The target is a prepilin-type cleavage/methylation domain-containing protein from Pseudomonadota. Its binding site spanned a strand surface around Arg81, Ile86 and Arg88, and a loop-and-helix region running from Arg121 through Trp124 and Tyr125 to Pro136.

Target sequence: MLDLFSVLYASYLLVTPVQGSVAAYQAQQARSELATAEQVARAIGDDIGAYYLLNKRIPADLKQAGYSKPLPDMIDSVQIRERDGILRVNMKDERFAGGGLIFNPSLTEGGSIQWRCSGVRLPWYWLPASCQAYRPATQPGAATP

Starting design, a 73-residue minibinder: QRFSKDEILWLAMEAFGHKVAKAYPKDEDAQFGPPSKAIKKAFRAYFKANKPEIERLARESGSEEELFERLAA

A model of the two together, with the target as the first chain:
Amino acid sequence: MLDLFSVLYASYLLVTPVQGSVAAYQAQQARSELATAEQVARAIGDDIGAYYLLNKRIPADLKQAGYSKPLPDMIDSVQIRERDGILRVNMKDERFAGGGLIFNPSLTEGGSIQWRCSGVRLPWYWLPASCQAYRPATQPGAATP
Amino acid sequence: QRFSKDEILWLAMEAFGHKVAKAYPKDEDAQFGPPSKAIKKAFRAYFKANKPEIERLARESGSEEELFERLAA
């Protein structure tokens, strides 16, 4: 019952060569930049949320959302996915290798928008604590084995 | 160094997702969270096939970061 994508993903991982570890110095600098990017992204998310609640539409870009501040230099770009409002923050520095932060919106019971942060193409331990999604903790409720 | 079953599973899934996202830079499902059904299915197959090796690395690794890096290599 494996589909083509499942086979391709599994096959790639079986043959991928060993890679070196990220140095502690790089990890610390990466964490600092990602923490700043999270703060900027949450400010952008506030504007996106306000736009959505007023207009009942996902804005196409930051300008439409009403976010006019320049992005800090460590951010390459910010994308809003039209179909679901997922926000992707792409980082400039080569150490990120095209990775960044993902912000997943959800509507609260109170009618406001909350943003769940995670990473893409980044080691989890570079991420701010609030972006370390799905990490097991002292919480009840089972993950699937 | 010891890891719980849940920790091993989580770290293996994080490492798998990391490798998939690096391997398929233009695949929207690989690049946007949360993991798709296809990626989750591929992870289950990967984990089943590699469980002894993943558990060996978990016994050998001294930290969550070390285990992640070895699994993601």

All structures and binding effects described here came from prediction, and none from experiment. Each candidate was made from, and compared with, the template: the best design up to that point.

## Candidate 1: E14R

E14R underperformed in silico. The binder's Glu14, in helix 1, had only grazed target Trp124 and Ala133, and with arginine the complex could not be modelled confidently. Added positive charge may suit this arginine-rich site poorly.

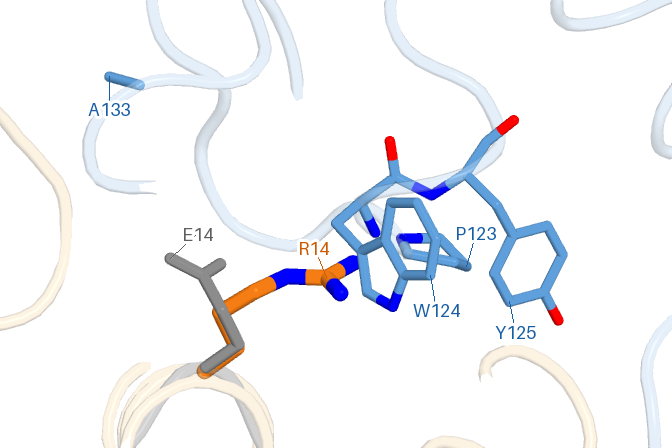
E14R laid onto the earlier pose near target Trp124 and Ala133, with the old side chain gray, the new one orange and target residues blue. These views use one predicted model apiece and draw its polar contacts as dashes; the text goes by what most predictions agree on, which may be fewer bonds.

## Candidate 2: F32W

With F32W, computed binding rose sharply. The binder's loop residue Phe32 had rested against target Arg81, Ile86, Arg88 and Ile102. As the binder repositioned, tryptophan kept all but Ile102 and reached Gln79. Its broader ring probably covered the arginine side chains better. This became the template.

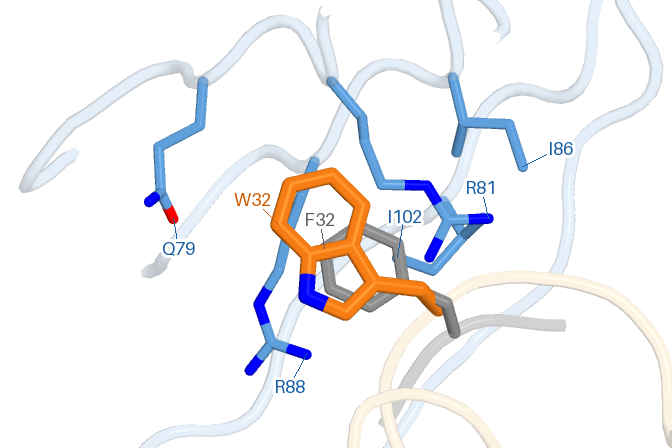
F32W with target Gln79, Arg81, Ile86, Arg88 and Ile102.

## Candidate 3: E28Q/Q31F/E64D

E28Q/Q31F/E64D was predicted to bind much worse. In the template, binder Glu28 formed salt bridges with target Arg81 and Arg83, Gln31 hydrogen-bonded through its backbone to Arg88, and Glu64 paired with Arg135. Neutralizing one acid and shortening another could have weakened those pairings, but no reliable structure emerged and no mutation could be singled out.

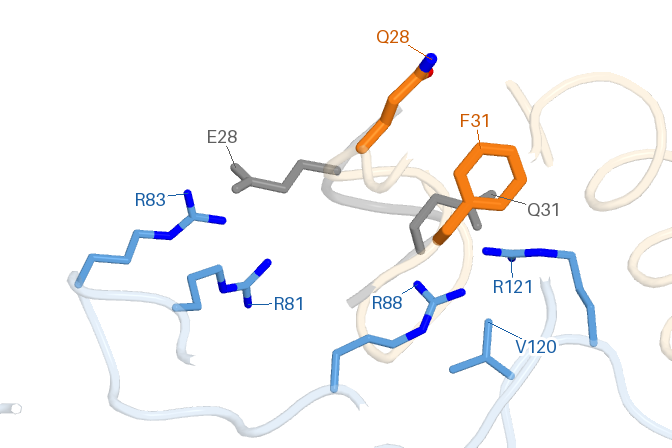
Q31F and E28Q near target Arg81, Arg83 and Arg88.

## Candidate 4: Q31G

Q31G greatly weakened the modelled interaction, leaving the binder's placement uncertain. Glycine could in principle have kept the backbone hydrogen bond to target Arg88, so the glutamine side chain may have helped shape the binder's loop.

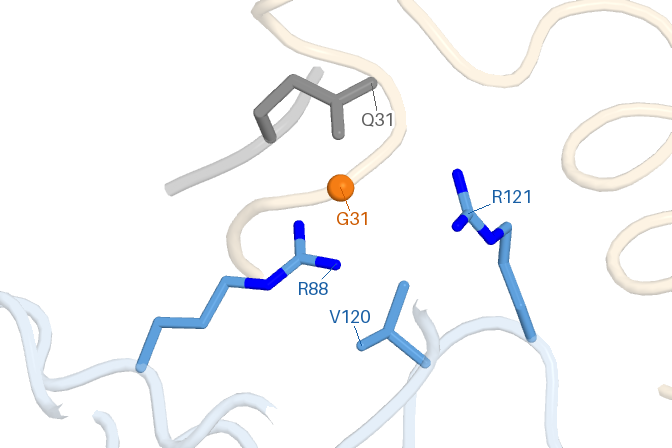
Q31G near target Arg88, Val120 and Arg121.

## Candidate 5: P25L

Computed binding fell steeply with P25L. The binder's Pro25 had merely brushed target Arg121, yet leucine gave no dependable complex. Proline restricts the backbone, and it may have organized the loop carrying Glu28 and Trp32.

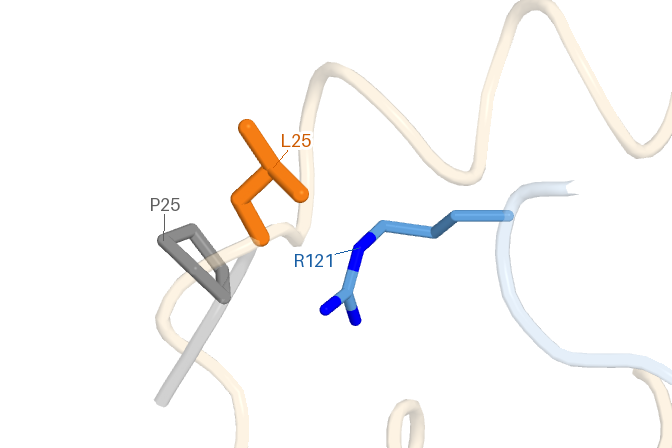
P25L beside target Arg121.

## Candidate 6: F68Y

F68Y outperformed the template by a wide margin in silico and replaced it. In binder helix 3, tyrosine lay against target Pro123, Trp124 and Tyr125, just as phenylalanine had, while binder His18 lost its hydrogen bond to the backbone of target Leu122. The contacts did not explain the gain, though a hydroxyl may suit a partly exposed ring.

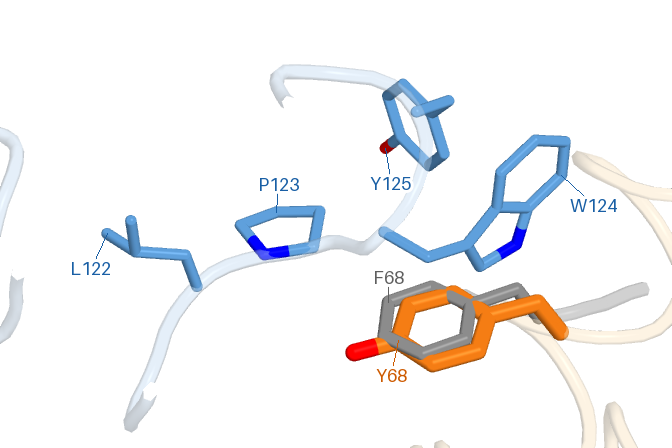
F68Y with target Pro123, Trp124 and Tyr125.

## Candidate 7: W32T

The modelled interaction became far weaker with W32T, and no trustworthy arrangement was found. Threonine was probably too small to replace the binder's tryptophan across target Gln79, Arg81, Ile86 and Arg88.

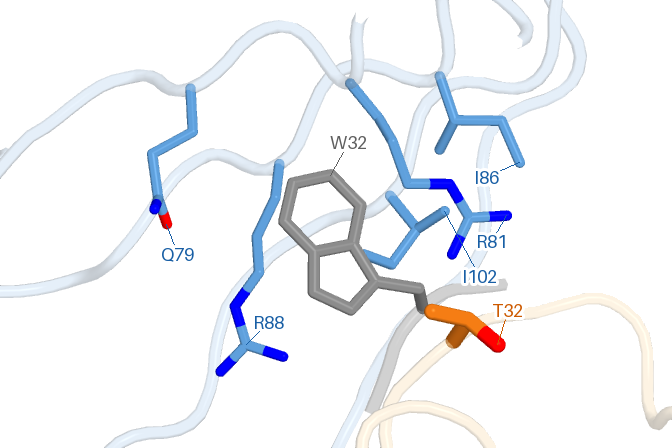
W32T laid onto the earlier pose, with target Gln79, Arg81, Ile86 and Arg88.

## Candidate 8: Y68W

Y68W underperformed badly in silico. The binder moved, and its new tryptophan met target Leu122, Pro123 and Tyr125 but missed Trp124, which tyrosine had contacted. The fused rings seemed too bulky for a spot that accommodated phenylalanine and tyrosine.

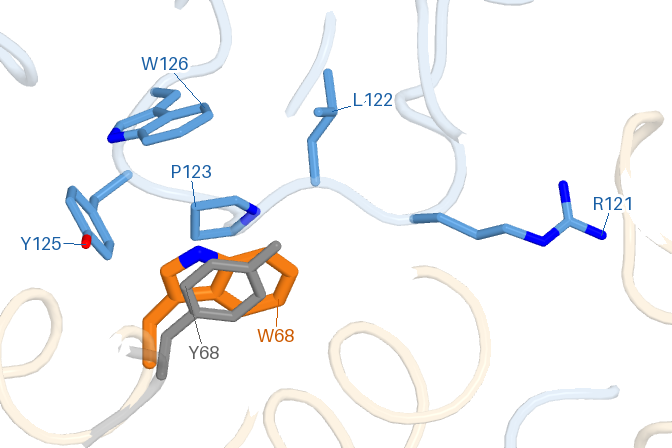
Y68W near target Leu122, Pro123 and Tyr125, with the old binder laid onto the new pose.

## Candidate 9: Q31Y

Q31Y was predicted to bind far worse. Tyrosine kept the backbone hydrogen bond to target Arg88, leaned against that residue and Gln79, and hydrogen-bonded to Gln79. However, binder Glu28 lost its packing against target Arg81. Since glycine had also fared poorly, glutamine may have supported a loop geometry that mattered more than extra contacts.

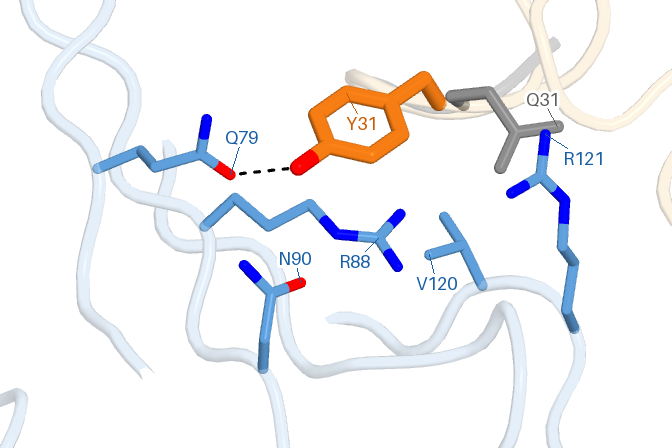
Q31Y with target Gln79 and Arg88.

## Candidate 10: E7T/E14Q/H18Y

Computed binding went up with E7T/E14Q/H18Y, which became the template. These helix 1 positions kept their target partners: residue 7 skimmed Pro136, residue 14 lay against Trp124, and residue 18 against Arg121 and Leu122. Nearby, binder Trp10 traded target Tyr134 for Gln132 and gained a hydrogen bond to the Ala133 backbone. The helix may have settled more favorably, but no single mutation could be credited.

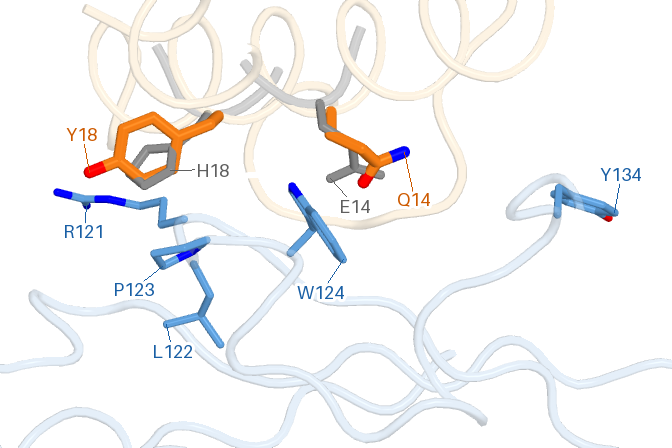
H18Y and E14Q with target Arg121, Leu122 and Trp124.

## Candidate 11: Q1N

Q1N left computed binding essentially unchanged, and the template stayed. The binder's first residue went from a glancing contact with target Ala142 to no lasting contact, suggesting that this terminus contributed little.

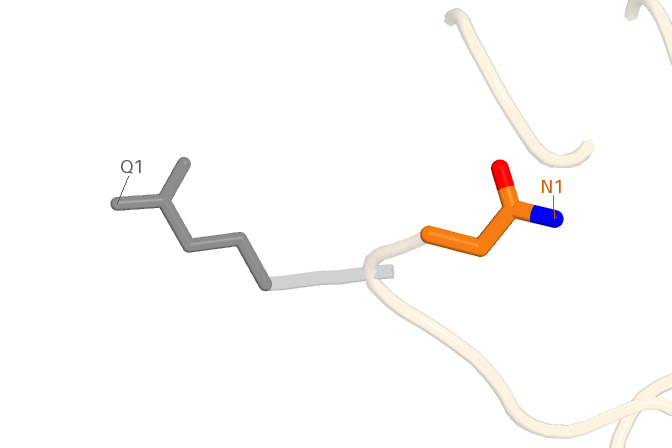
Q1N with the old binder laid onto the new pose, and no target residue close enough to draw.

## Candidate 12: L11Y

With L11Y, the modelled interaction got much weaker. Like leucine, the helix 1 tyrosine touched target Trp124, and it added a hydrogen bond to Arg135. But the binder shifted: its Gln14 left Trp124, and its Trp10 lost Gln132 and moved its hydrogen bond from the Ala133 backbone to that of Tyr134. The larger side chain apparently displaced its neighbors.

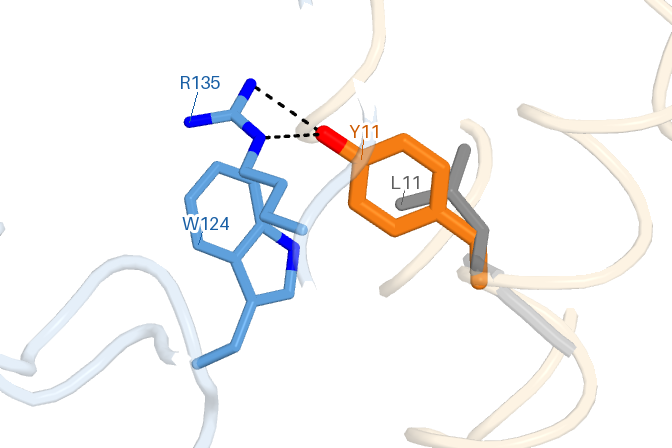
L11Y near target Trp124 and Arg135, with the old binder laid onto the new pose.

## Candidate 13: L11F/Q14R/E28K

L11F/Q14R/E28K sent computed binding far down and yielded no credible complex. Binder Leu11 and Gln14 had both contacted target Trp124, while Glu28 had paired with Arg81 and Arg83, which lysine would be expected to repel. Crowding at position 11 or positive charge at 14 could also have contributed.

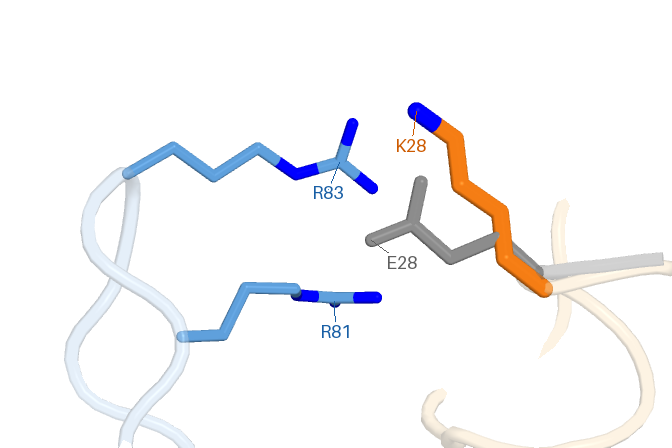
E28K near target Arg81 and Arg83.

## Candidate 14: F3Y

F3Y performed about like the template in silico and was not kept. The binder's Phe3 had made only marginal contact with target Ala142, and tyrosine found no stable partner, so this position also seemed peripheral.

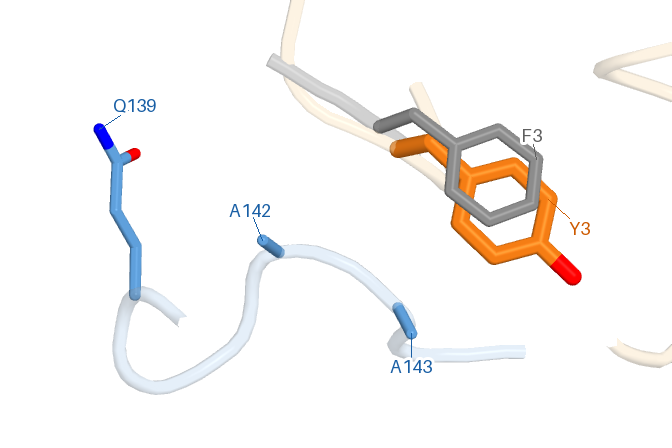
F3Y near target Gln139, Ala142 and Ala143.

## Candidate 15: A21L/G62D/E64A

A21L/G62D/E64A was predicted to bind worse. Binder Leu21 added target Val120 to its Arg121 contact, position 62 lost a faint contact with Ala143, and Ala64 still touched Trp124 but could not form the Arg135 salt bridge. The binder's loop also changed partners: Asp29 took over target Arg81 and Arg83 from Glu28, and Gln31 hydrogen-bonded to Arg121 instead of Arg88. The missing Arg135 pairing was one plausible cause, though it was never tested alone.

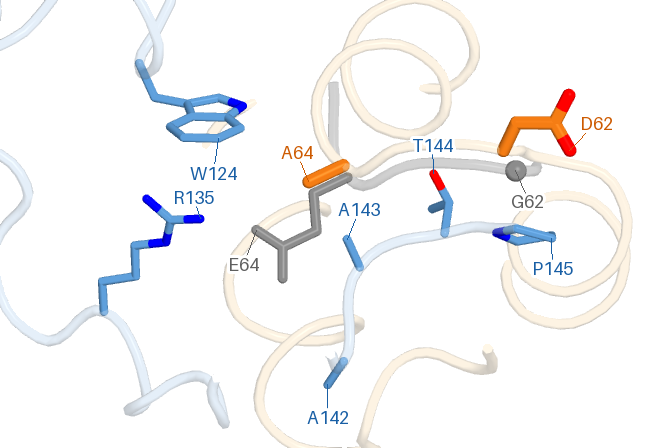
E64A and G62D near target Trp124, Arg135 and Ala143.

## Candidate 16: W10Y

W10Y caused a large drop in computed binding. In a shifted complex, the helix 1 tyrosine retained target Trp124, Arg135 and Pro136, but swapped Gln132 for Tyr134 and lacked the hydrogen bond to the Ala133 backbone. Binder Glu65 also lost touch with target Trp124. Tryptophan's size and ring NH probably fitted this surface better.

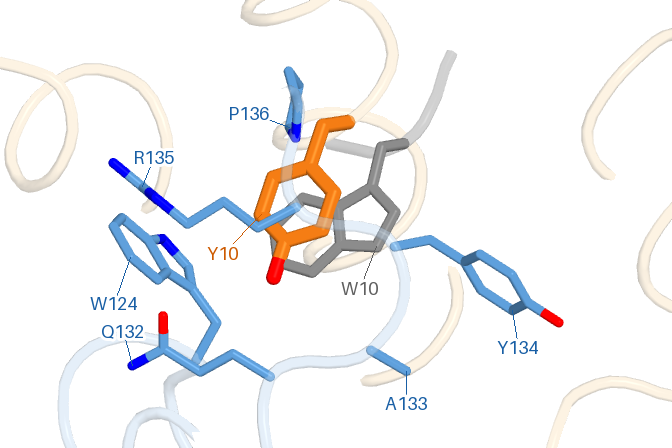
W10Y with target Trp124, Gln132, Ala133, Tyr134, Arg135 and Pro136.

## Candidate 17: A21D

The modelled interaction was about as strong with A21D, which was not adopted. Aspartate kept alanine's contact with target Arg121, reached Val120 and hydrogen-bonded to the Arg121 backbone, while binder Pro34 lost target Asn104. These changes may have offset each other.

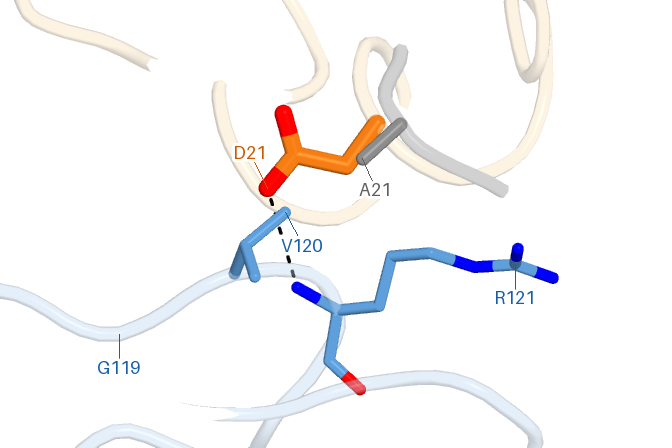
A21D with target Val120 and Arg121.

## The final design

Candidate 10 was the best overall, carrying E7T/E14Q/H18Y/F32W/F68Y. It was predicted to bind far better than the starting design, with a confidently modelled interface.

Final sequence: QRFSKDTILWLAMQAFGYKVAKAYPKDEDAQWGPPSKAIKKAFRAYFKANKPEIERLARESGSEEELYERLAA

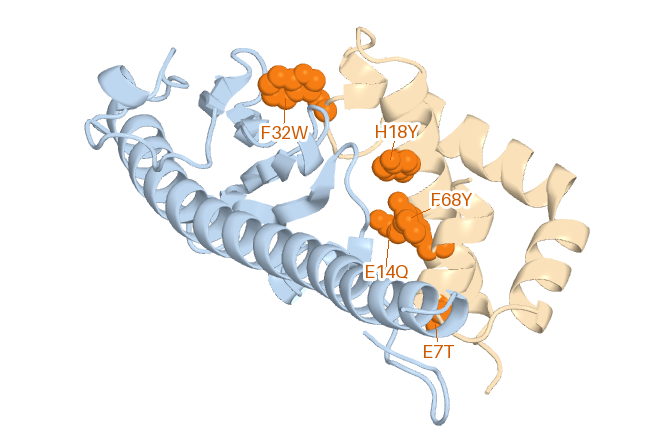
The final complex, with the target pale blue, the binder pale orange and side chains that differ from the start as orange spheres.

## What the target wants

The predictions favored aromatic residues matched in size to each patch: tryptophan at binder position 32 over target Arg81, Ile86 and Arg88, tryptophan at 10 between target Trp124 and Pro136, and tyrosine at 68 against target Pro123, Trp124 and Tyr125. Target Trp124 was a hub, also met by binder Leu11, Gln14, Glu64 and Glu65. The binder's Thr7, Gln14 and Tyr18 were favored as a set.

The models also favored keeping binder Pro25 and Gln31 in the loop. The acids at binder positions 28 and 64 faced target arginines and appeared worth retaining, although they were changed only alongside other mutations. Binder positions 1, 3 and 21 tolerated the single substitutions tried.

The predictions argued against arginine at binder position 14, a bulky aromatic at 11, tryptophan at 68, and smaller side chains at 10 or 32. A new hydrogen bond did not improve computed binding when neighboring contacts were lost along with it.